Student: One target lysine stands out at this site, met by the antibody's backbone, an aromatic ring and an acidic side chain. It belongs to an HK97 gp10 family phage protein from Tenacibaculum.

The target sequence, possibly one domain, is: MATLKEQLDRVKKLNPTRISKILFDSIRSIEKDLIEINTENQLSEGVDSEGKRLFNKRTKRSVYSPLTEEISGGRKKAGTPYTLEDTGDFYKGFFIETKKDKAVFSSKDSKTPLLVAEYGEIFGLTDKNLEAVIQKKLLPLLQKEIRRTLGI

The starting antibody Fv is: VH: QVQLVQSGAEVKKPGASVKVSCKASGYTFTFWLINWVRQAPRQGLEWMGMIDPADGETRYAQKFKDRVTMTRDTSTSTVYMELSSLRSEDTAVYYCARSPPFFPPIGQFNYWGQGTLVTVSS VL: DIVMTQTPLSLSVTPGQPASISCRSSESLLDDEGRNALYWYLHKPGQPPQLLIYLASKRRSGVPDRFSGSGSGTDFTLKISRVEAEDVGVYYCMQSLQFPITFGGGTKVEIK

In silico complex, binder last:
Amino acid sequence: MATLKEQLDRVKKLNPTRISKILFDSIRSIEKDLIEINTENQLSEGVDSEGKRLFNKRTKRSVYSPLTEEISGGRKKAGTPYTLEDTGDFYKGFFIETKKDKAVFSSKDSKTPLLVAEYGEIFGLTDKNLEAVIQKKLLPLLQKEIRRTLGI
Amino acid sequence: QVQLVQSGAEVKKPGASVKVSCKASGYTFTFWLINWVRQAPRQGLEWMGMIDPADGETRYAQKFKDRVTMTRDTSTSTVYMELSSLRSEDTAVYYCARSPPFFPPIGQFNYWGQGTLVTVSS
Amino acid sequence: DIVMTQTPLSLSVTPGQPASISCRSSESLLDDEGRNALYWYLHKPGQPPQLLIYLASKRRSGVPDRFSGSGSGTDFTLKISRVEAEDVGVYYCMQSLQFPITFGGGTKVEIK
Repeated sequence: MATLKEQLDRVKKLNPTRISKILFDSIRSIEKDLIEINTENQLSEGVDSEGKRLFNKRTKRSVYSPLTEEISGGRKKAGTPYTLEDTGDFYKGFFIETKKDKAVFSSKDSKTPLLVAEYGEIFGLTDKNLEAVIQKKLLPLLQKEIRRTLGI
Repeated sequence: QVQLVQSGAEVKKPGASVKVSCKASGYTFTFWLINWVRQAPRQGLEWMGMIDPADGETRYAQKFKDRVTMTRDTSTSTVYMELSSLRSEDTAVYYCARSPPFFPPIGQFNYWGQGTLVTVSS
Repeated sequence: DIVMTQTPLSLSVTPGQPASISCRSSESLLDDEGRNALYWYLHKPGQPPQLLIYLASKRRSGVPDRFSGSGSGTDFTLKISRVEAEDVGVYYCMQSLQFPITFGGGTKVEIK
């Protein structure tokens, strides 16, 4: 049976810096899974990170034109929503960078600055998907590690 | 590389039980759901149920509810489906399949095991 | 339970010709965000089922562009613009709007 002093020392280990580290380690542990949601369950569905239809700010459209279909050799079907997938290089370049106070989604693909300028909010999970991930996946990981630290 | 590898074929007598395993690799085991789908000879696909490996929570199709048990072992990244009181009509290929943990993409089975043939004969 | 009805039960198609498969659900498959919880799978002999189309109209990466899905609510269609020998198998629609997840009865596609 742990003494009261030993239990108090365990609680002191849960300072803000330690909690932040546990959180970001948990995010890193599911990085590939989070990226899969952003690309395969949001962008490939024509949905941006705010849950809205992907919309090109320059052309003011949300679907491919017949001319675009012809130019792409059929890869981009007229009347179908944008996905930003094209050759797949944008999706393959996805990564999550963890900074002191945040986790940032981005892509190493050279088209990234253009795609952000034209489509806006394309990185990260929608509020609905983020809530589901936090509640069902991330929070249990965090709780498990906190319990381990406290010896309960 | 996401991969689901199932246990080998089994031959069972009516009234017995079978336990099929599905070992996951290439992703975070507790992040995604595992579904079980079967196909009897000359018949369609049939969803049996699903498990969330994070907490072991399950959902079963009513047809199987009294005979199926799905479990997981997080230390081996393995899901199990046990079907009891086997009948000849349970002869089928049984598949595990991974899906996202939220609606409606919960039905997006991008990755499947190779299938396990279970033969129930007297 | 949501009942999924496919027509036809089978198709015999000359190579290079189009094919069209219908799927009807007993209830609307639209979720509260306007997405159709409808999927198309192809089951080839000796292989596990493979996802072709998700959310009614989205083609999975790697699926040839001759496959397309359309429809909304209760009526959905899978089209193959030019059937090839590798397209032989049984096609299933499936809904995930609510439990239990249910499949259509299947449509067998074969080459004449």

Tutor: That is Lys137, on a largely helical surface. Every structure and outcome here is computed rather than measured. H: and L: mark the antibody's heavy and light chains, each numbered sequentially, and unprefixed residues are the target's. Each candidate is built from and compared with the incumbent, the best design so far.

Student: What do H:Gln108Asn and H:Asn110His do together? In CDR-H3, the glutamine hydrogen-bonds to Asn41 and the asparagine grazes Glu36.

Tutor: The pair is expected to hurt, so the starting design stays. No reliable binding arrangement emerges. The shorter amide may fall short of Asn41, but either substitution could be responsible.

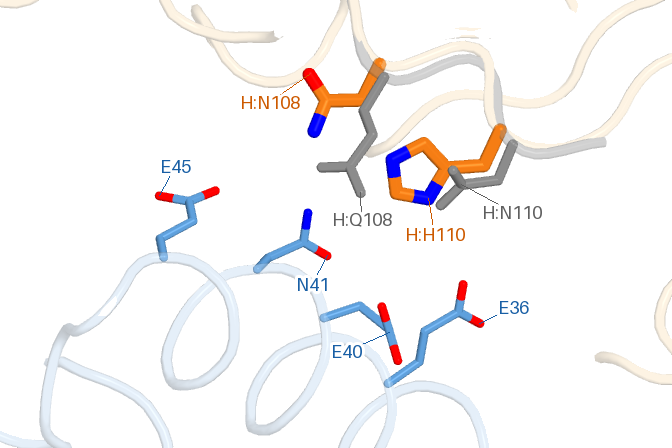
H:Gln108Asn and H:Asn110His beside Glu36, Glu40, Asn41 and Glu45, with old side chains gray, new ones orange and target residues blue. The close-ups each come from a single predicted structure, whose polar contacts are dashed; the discussion ignores those that don't recur across predictions.

Student: And H:Pro105Thr? That CDR-H3 proline brushes Asn41 and Glu45.

Tutor: This candidate ranks worse and is dropped. Its placement is uncertain, but proline restricts the backbone, so threonine may loosen a useful loop shape.

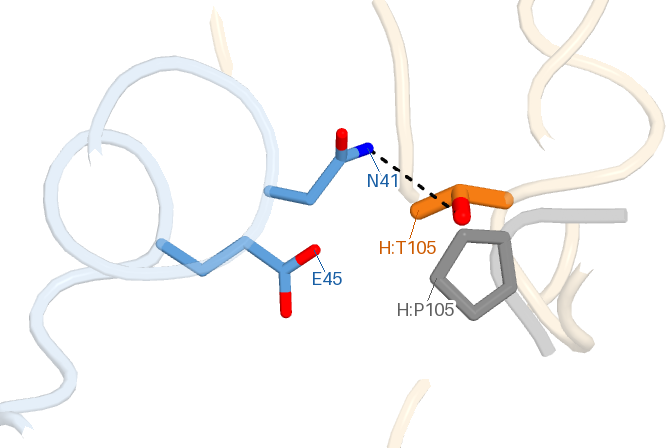
H:Pro105Thr with Asn41 and Glu45.

Student: In CDR-L2, L:Lys58 rests against Glu45 and lies near Arg53. How does L:Lys58Gln fare?

Tutor: It is predicted to be advantageous, and the candidate becomes the incumbent. Glutamine still packs against Glu45 but puts no positive charge beside Arg53. Relief of that repulsion is the likely benefit.

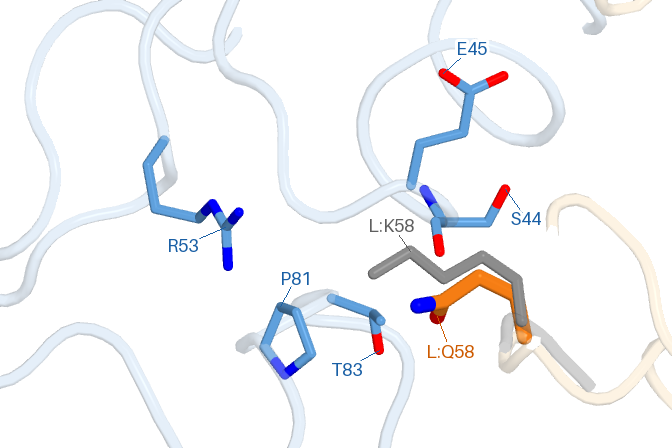
L:Lys58Gln among Ser44, Glu45, Arg53, Pro81 and Thr83.

Student: What about H:Thr28Ser with H:Phe31Thr, in CDR-H1? H:Thr28 touches Ile30 and hydrogen-bonds to Asp33 and the Ser29 backbone. H:Phe31 nestles among Ile30, Asp33, Leu34, Ile37, Val133 and Lys137, its backbone bonding to that lysine.

Tutor: They are predicted to be very damaging and are not kept. The complex cannot be modelled with confidence. Threonine probably cannot fill the ring's largely hydrophobic pocket, though the serine may contribute too.

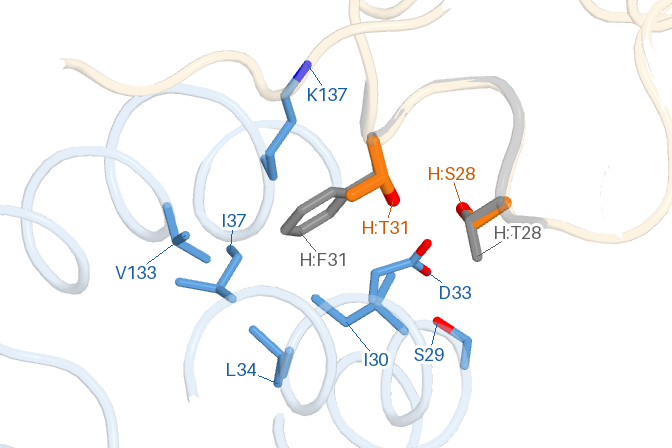
H:Thr28Ser and H:Phe31Thr overlaid on the earlier design's pose, with Ser29, Ile30, Asp33, Leu34, Ile37, Val133 and Lys137.

Student: Suppose that same threonine changes by H:Thr28His, alongside L:Arg59Tyr. The CDR-L2 arginine hydrogen-bonds to the Arg75 backbone.

Tutor: This pair is expected to help, and both carry forward. Histidine lies against Ser29, Ile30 and Leu141, with its backbone bonding to Asp33. Tyrosine leans on Lys77, which gains a hydrogen bond from the L:Asp65 backbone. Broader packing or less positive charge near a basic loop could explain it, but neither substitution can be credited alone.

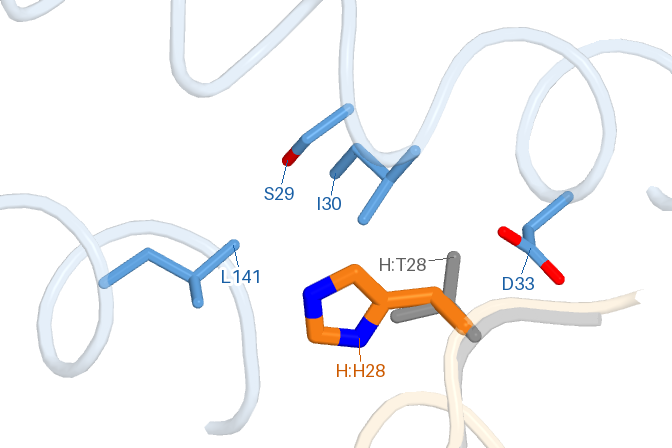
H:Thr28His with Ser29, Ile30, Asp33 and Leu141.

Student: H:Trp32, in CDR-H1, hydrogen-bonds to Asp33 and covers Asp33, Glu36 and Ile37. What happens with H:Trp32Asn?

Tutor: It ranks worse, so tryptophan stays. Asparagine keeps the hydrogen bond but loses the packing, and L:Gln58 no longer rests on Glu45. A small polar group apparently does only part of the indole's job.

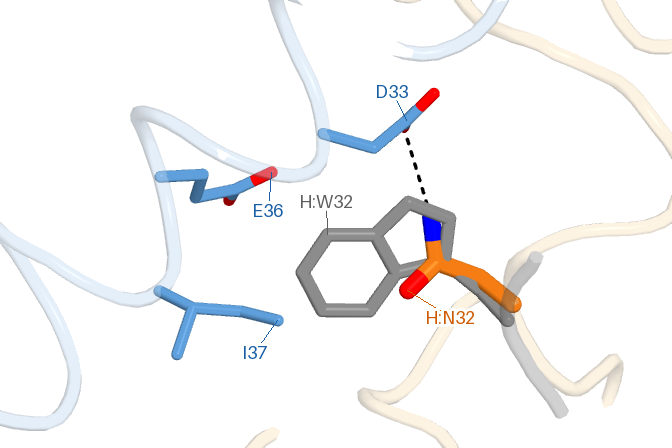
H:Trp32Asn beside Asp33, Glu36 and Ile37.

Student: How about H:His28Lys with H:Arg98Lys? The histidine sits against Ser29, Ile30 and Leu141, and the CDR-H3 arginine forms a salt bridge with Glu36.

Tutor: The candidate ranks far worse and is set aside. There is no dependable pose to inspect. Lysine may replace neither the histidine's flat surface nor the arginine's forked bonding geometry, and the two effects cannot be separated.

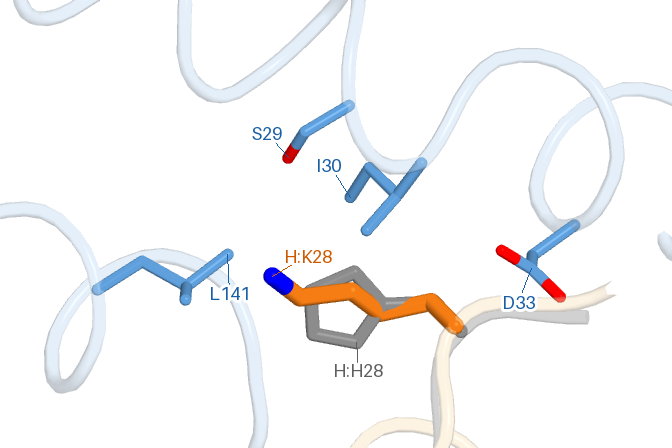
H:His28Lys with Ser29, Ile30, Asp33 and Leu141.

Student: And H:His28Leu with H:Phe31His, changing both the ring beside Leu141 and the ring in the pocket by Leu34?

Tutor: Together they are expected to hurt greatly, leaving the incumbent in place. The new contacts are uncertain. A smaller, more polar ring plausibly suits the pocket poorly, although leucine could share the blame.

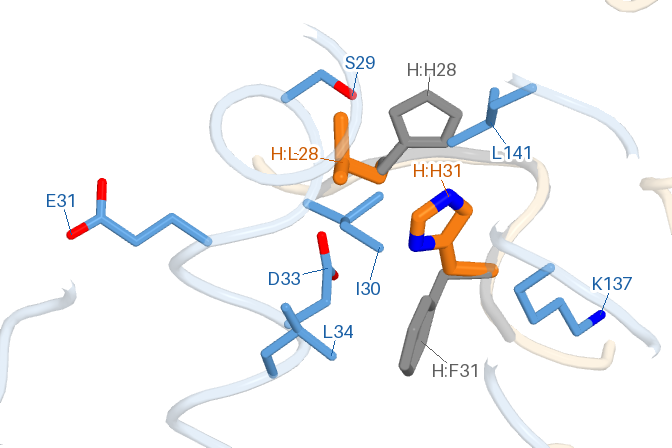
H:His28Leu and H:Phe31His overlaid on the earlier design's pose, near Ser29, Ile30, Asp33, Leu34, Lys137 and Leu141.

Student: What does H:Trp32Phe do, where tryptophan bonds to Asp33 and packs along its helix?

Tutor: It is predicted to be severely damaging and is discarded. No trustworthy pose results, but phenylalanine's ring cannot donate the hydrogen bond. Since asparagine keeps that bond and costs less, a donor toward Asp33 may matter more than an aromatic surface alone.

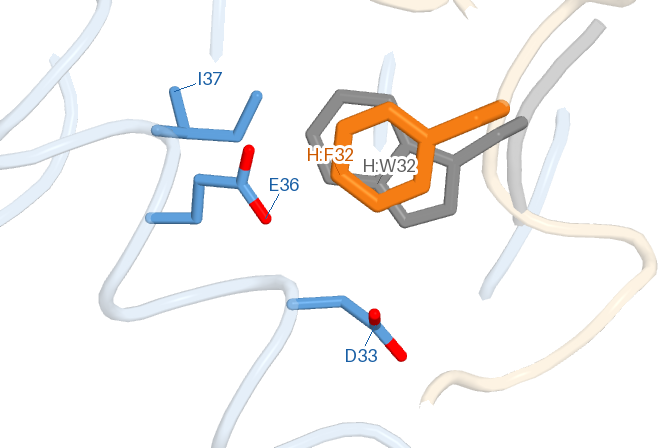
H:Trp32Phe beside Asp33, Glu36 and Ile37.

Student: H:Ile106, in CDR-H3, has no lasting contact with the target. What comes of H:Ile106Pro?

Tutor: That candidate ranks better and takes over as incumbent. Proline makes no consistent contact either, but H:Pro100 now meets Asn41, H:Gln108 hydrogen-bonds to Glu45, and L:Arg35 is no longer close to the like-charged Lys128. The effect seems indirect, perhaps through a loop shape that positions other residues better.

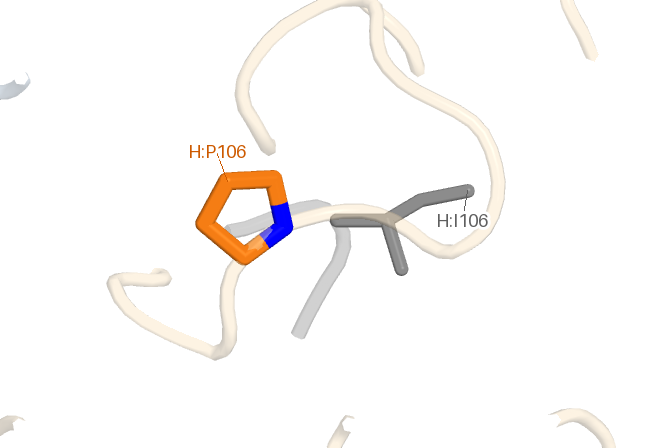
H:Ile106Pro, with no target residue near enough to draw.

Student: What of H:Phe31Tyr with L:Ser57Tyr? The phenylalanine occupies the pocket by Leu34 and Val133, while the CDR-L2 serine just reaches Thr80.

Tutor: The pair ranks far worse, and neither is retained. Its binding geometry is unresolved. The pocket may not accommodate an added hydroxyl, or the bulky light-chain tyrosine may crowd the region around Thr80.

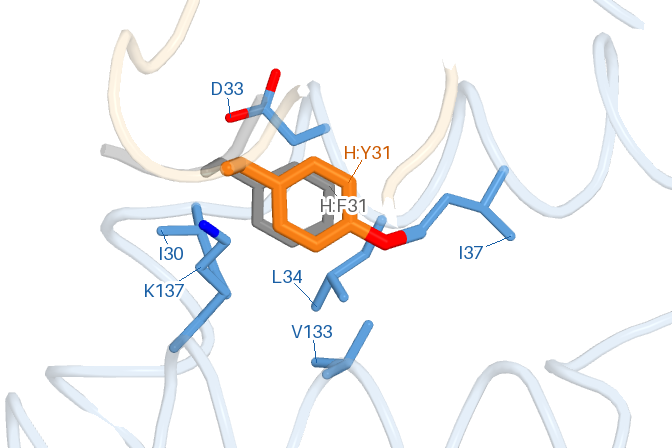
H:Phe31Tyr among Ile30, Asp33, Leu34, Ile37, Val133 and Lys137.

Student: H:Glu57, in CDR-H2, makes a salt bridge with Lys136, as H:Arg98 does with Glu36. How do H:Glu57Asp and H:Arg98Asn fare?

Tutor: They are expected to hurt badly, so the incumbent stands. This candidate cannot be placed reliably. Asparagine lacks the charge to pair with Glu36, and aspartate may be too short for Lys136, so either bridge or both could be at issue.

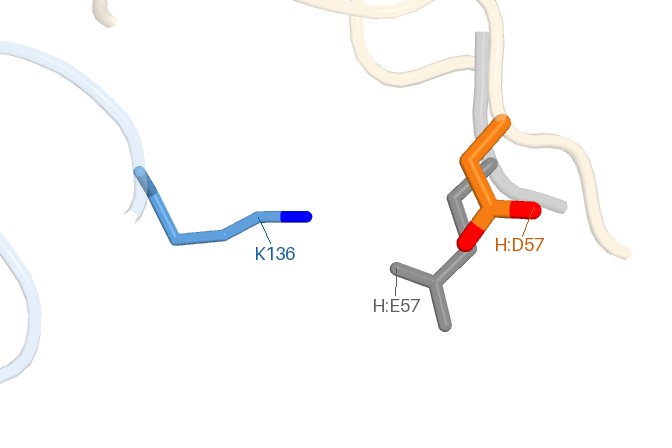
H:Glu57Asp with Lys136.

Student: And L:Glu33Asp, in CDR-L1? The glutamate forms a salt bridge with Lys128.

Tutor: It is predicted to be tolerated, ranking about level, and is not adopted. The shorter aspartate only skims Lys128, which suggests that this bridge contributes little.

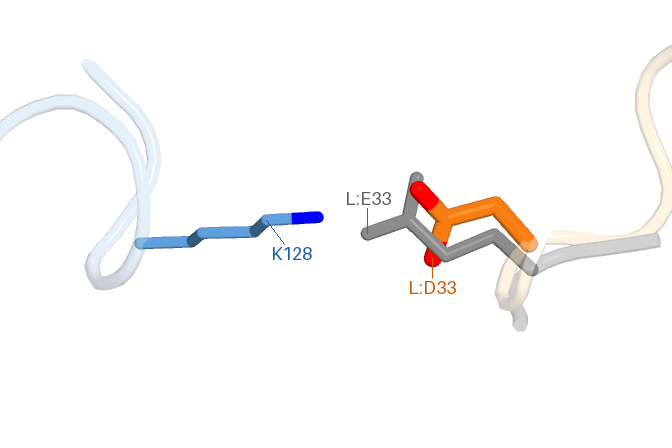
L:Glu33Asp with Lys128.

Student: The framework residue L:Tyr54 lies against Ser44 and Glu45, hydrogen-bonding to the side chain and backbone of Ser44. What about L:Tyr54Ser?

Tutor: The ranking is essentially unchanged, and the incumbent keeps tyrosine. Serine hydrogen-bonds to Glu45. L:Arg35 trades its Glu45 salt bridge for packing against Val47 and a bond to the Gly51 backbone, while H:Gln108 gains one to the Glu40 backbone. These gains may offset the losses.

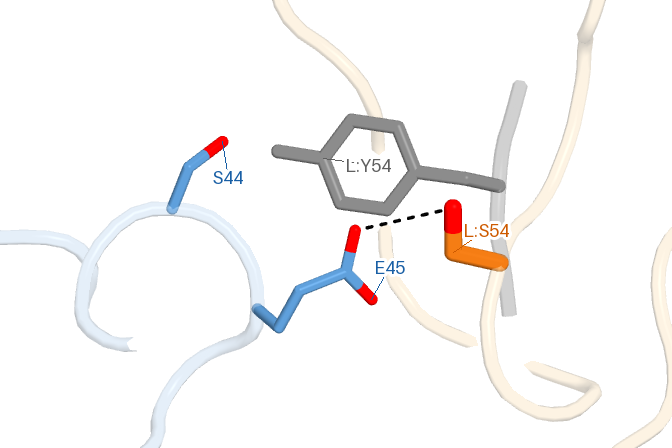
L:Tyr54Ser with Ser44 and Glu45.

Student: Which design is best overall?

Tutor: The one carrying L:Lys58Gln, H:Thr28His, L:Arg59Tyr and H:Ile106Pro. It ranks far better than the start, and its interface is predicted with moderate confidence.

Its sequence is: VH: QVQLVQSGAEVKKPGASVKVSCKASGYHFTFWLINWVRQAPRQGLEWMGMIDPADGETRYAQKFKDRVTMTRDTSTSTVYMELSSLRSEDTAVYYCARSPPFFPPPGQFNYWGQGTLVTVSS VL: DIVMTQTPLSLSVTPGQPASISCRSSESLLDDEGRNALYWYLHKPGQPPQLLIYLASQYRSGVPDRFSGSGSGTDFTLKISRVEAEDVGVYYCMQSLQFPITFGGGTKVEIK

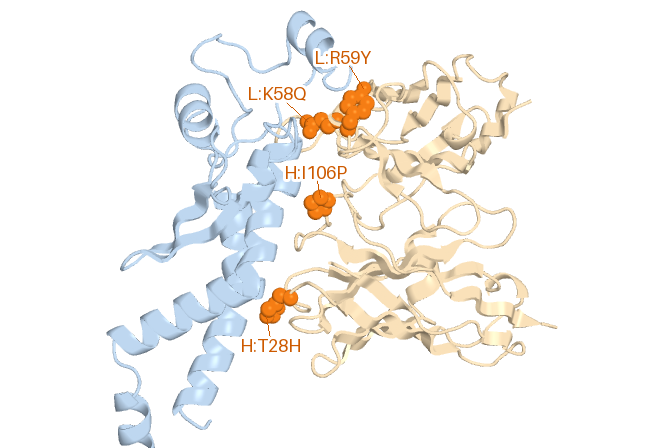
The whole final complex, target pale blue and binder pale orange, with side chains that differ from the start as orange spheres.

Student: So what does this target want from a binder?

Tutor: The predictions favor rings in CDR-H1 against the target's helices. The clearest case is H:Trp32, which supplies both broad packing and a donor for Asp33. H:Phe31 fills the hydrophobic pocket beside Lys137, and H:His28 reaches Leu141. Around them, H:Arg98 pairs with Glu36, H:Asp52 with Lys137, and H:Asp55 and H:Glu57 with Lys136. Prolines are favored at H:105 and H:106, probably for loop shape.

On the light chain, the predictions prefer neutral glutamine at L:58, near Arg53, and the best design sets L:Tyr59 against Lys77. L:Glu33 and L:Tyr54 each tolerate a smaller replacement.

They argue against positive charge beside Arg53 and against giving up either role of H:Trp32. Replacing H:Phe31 with something smaller or more polar also looks costly, as does replacing H:Arg98, though that evidence comes only from paired substitutions.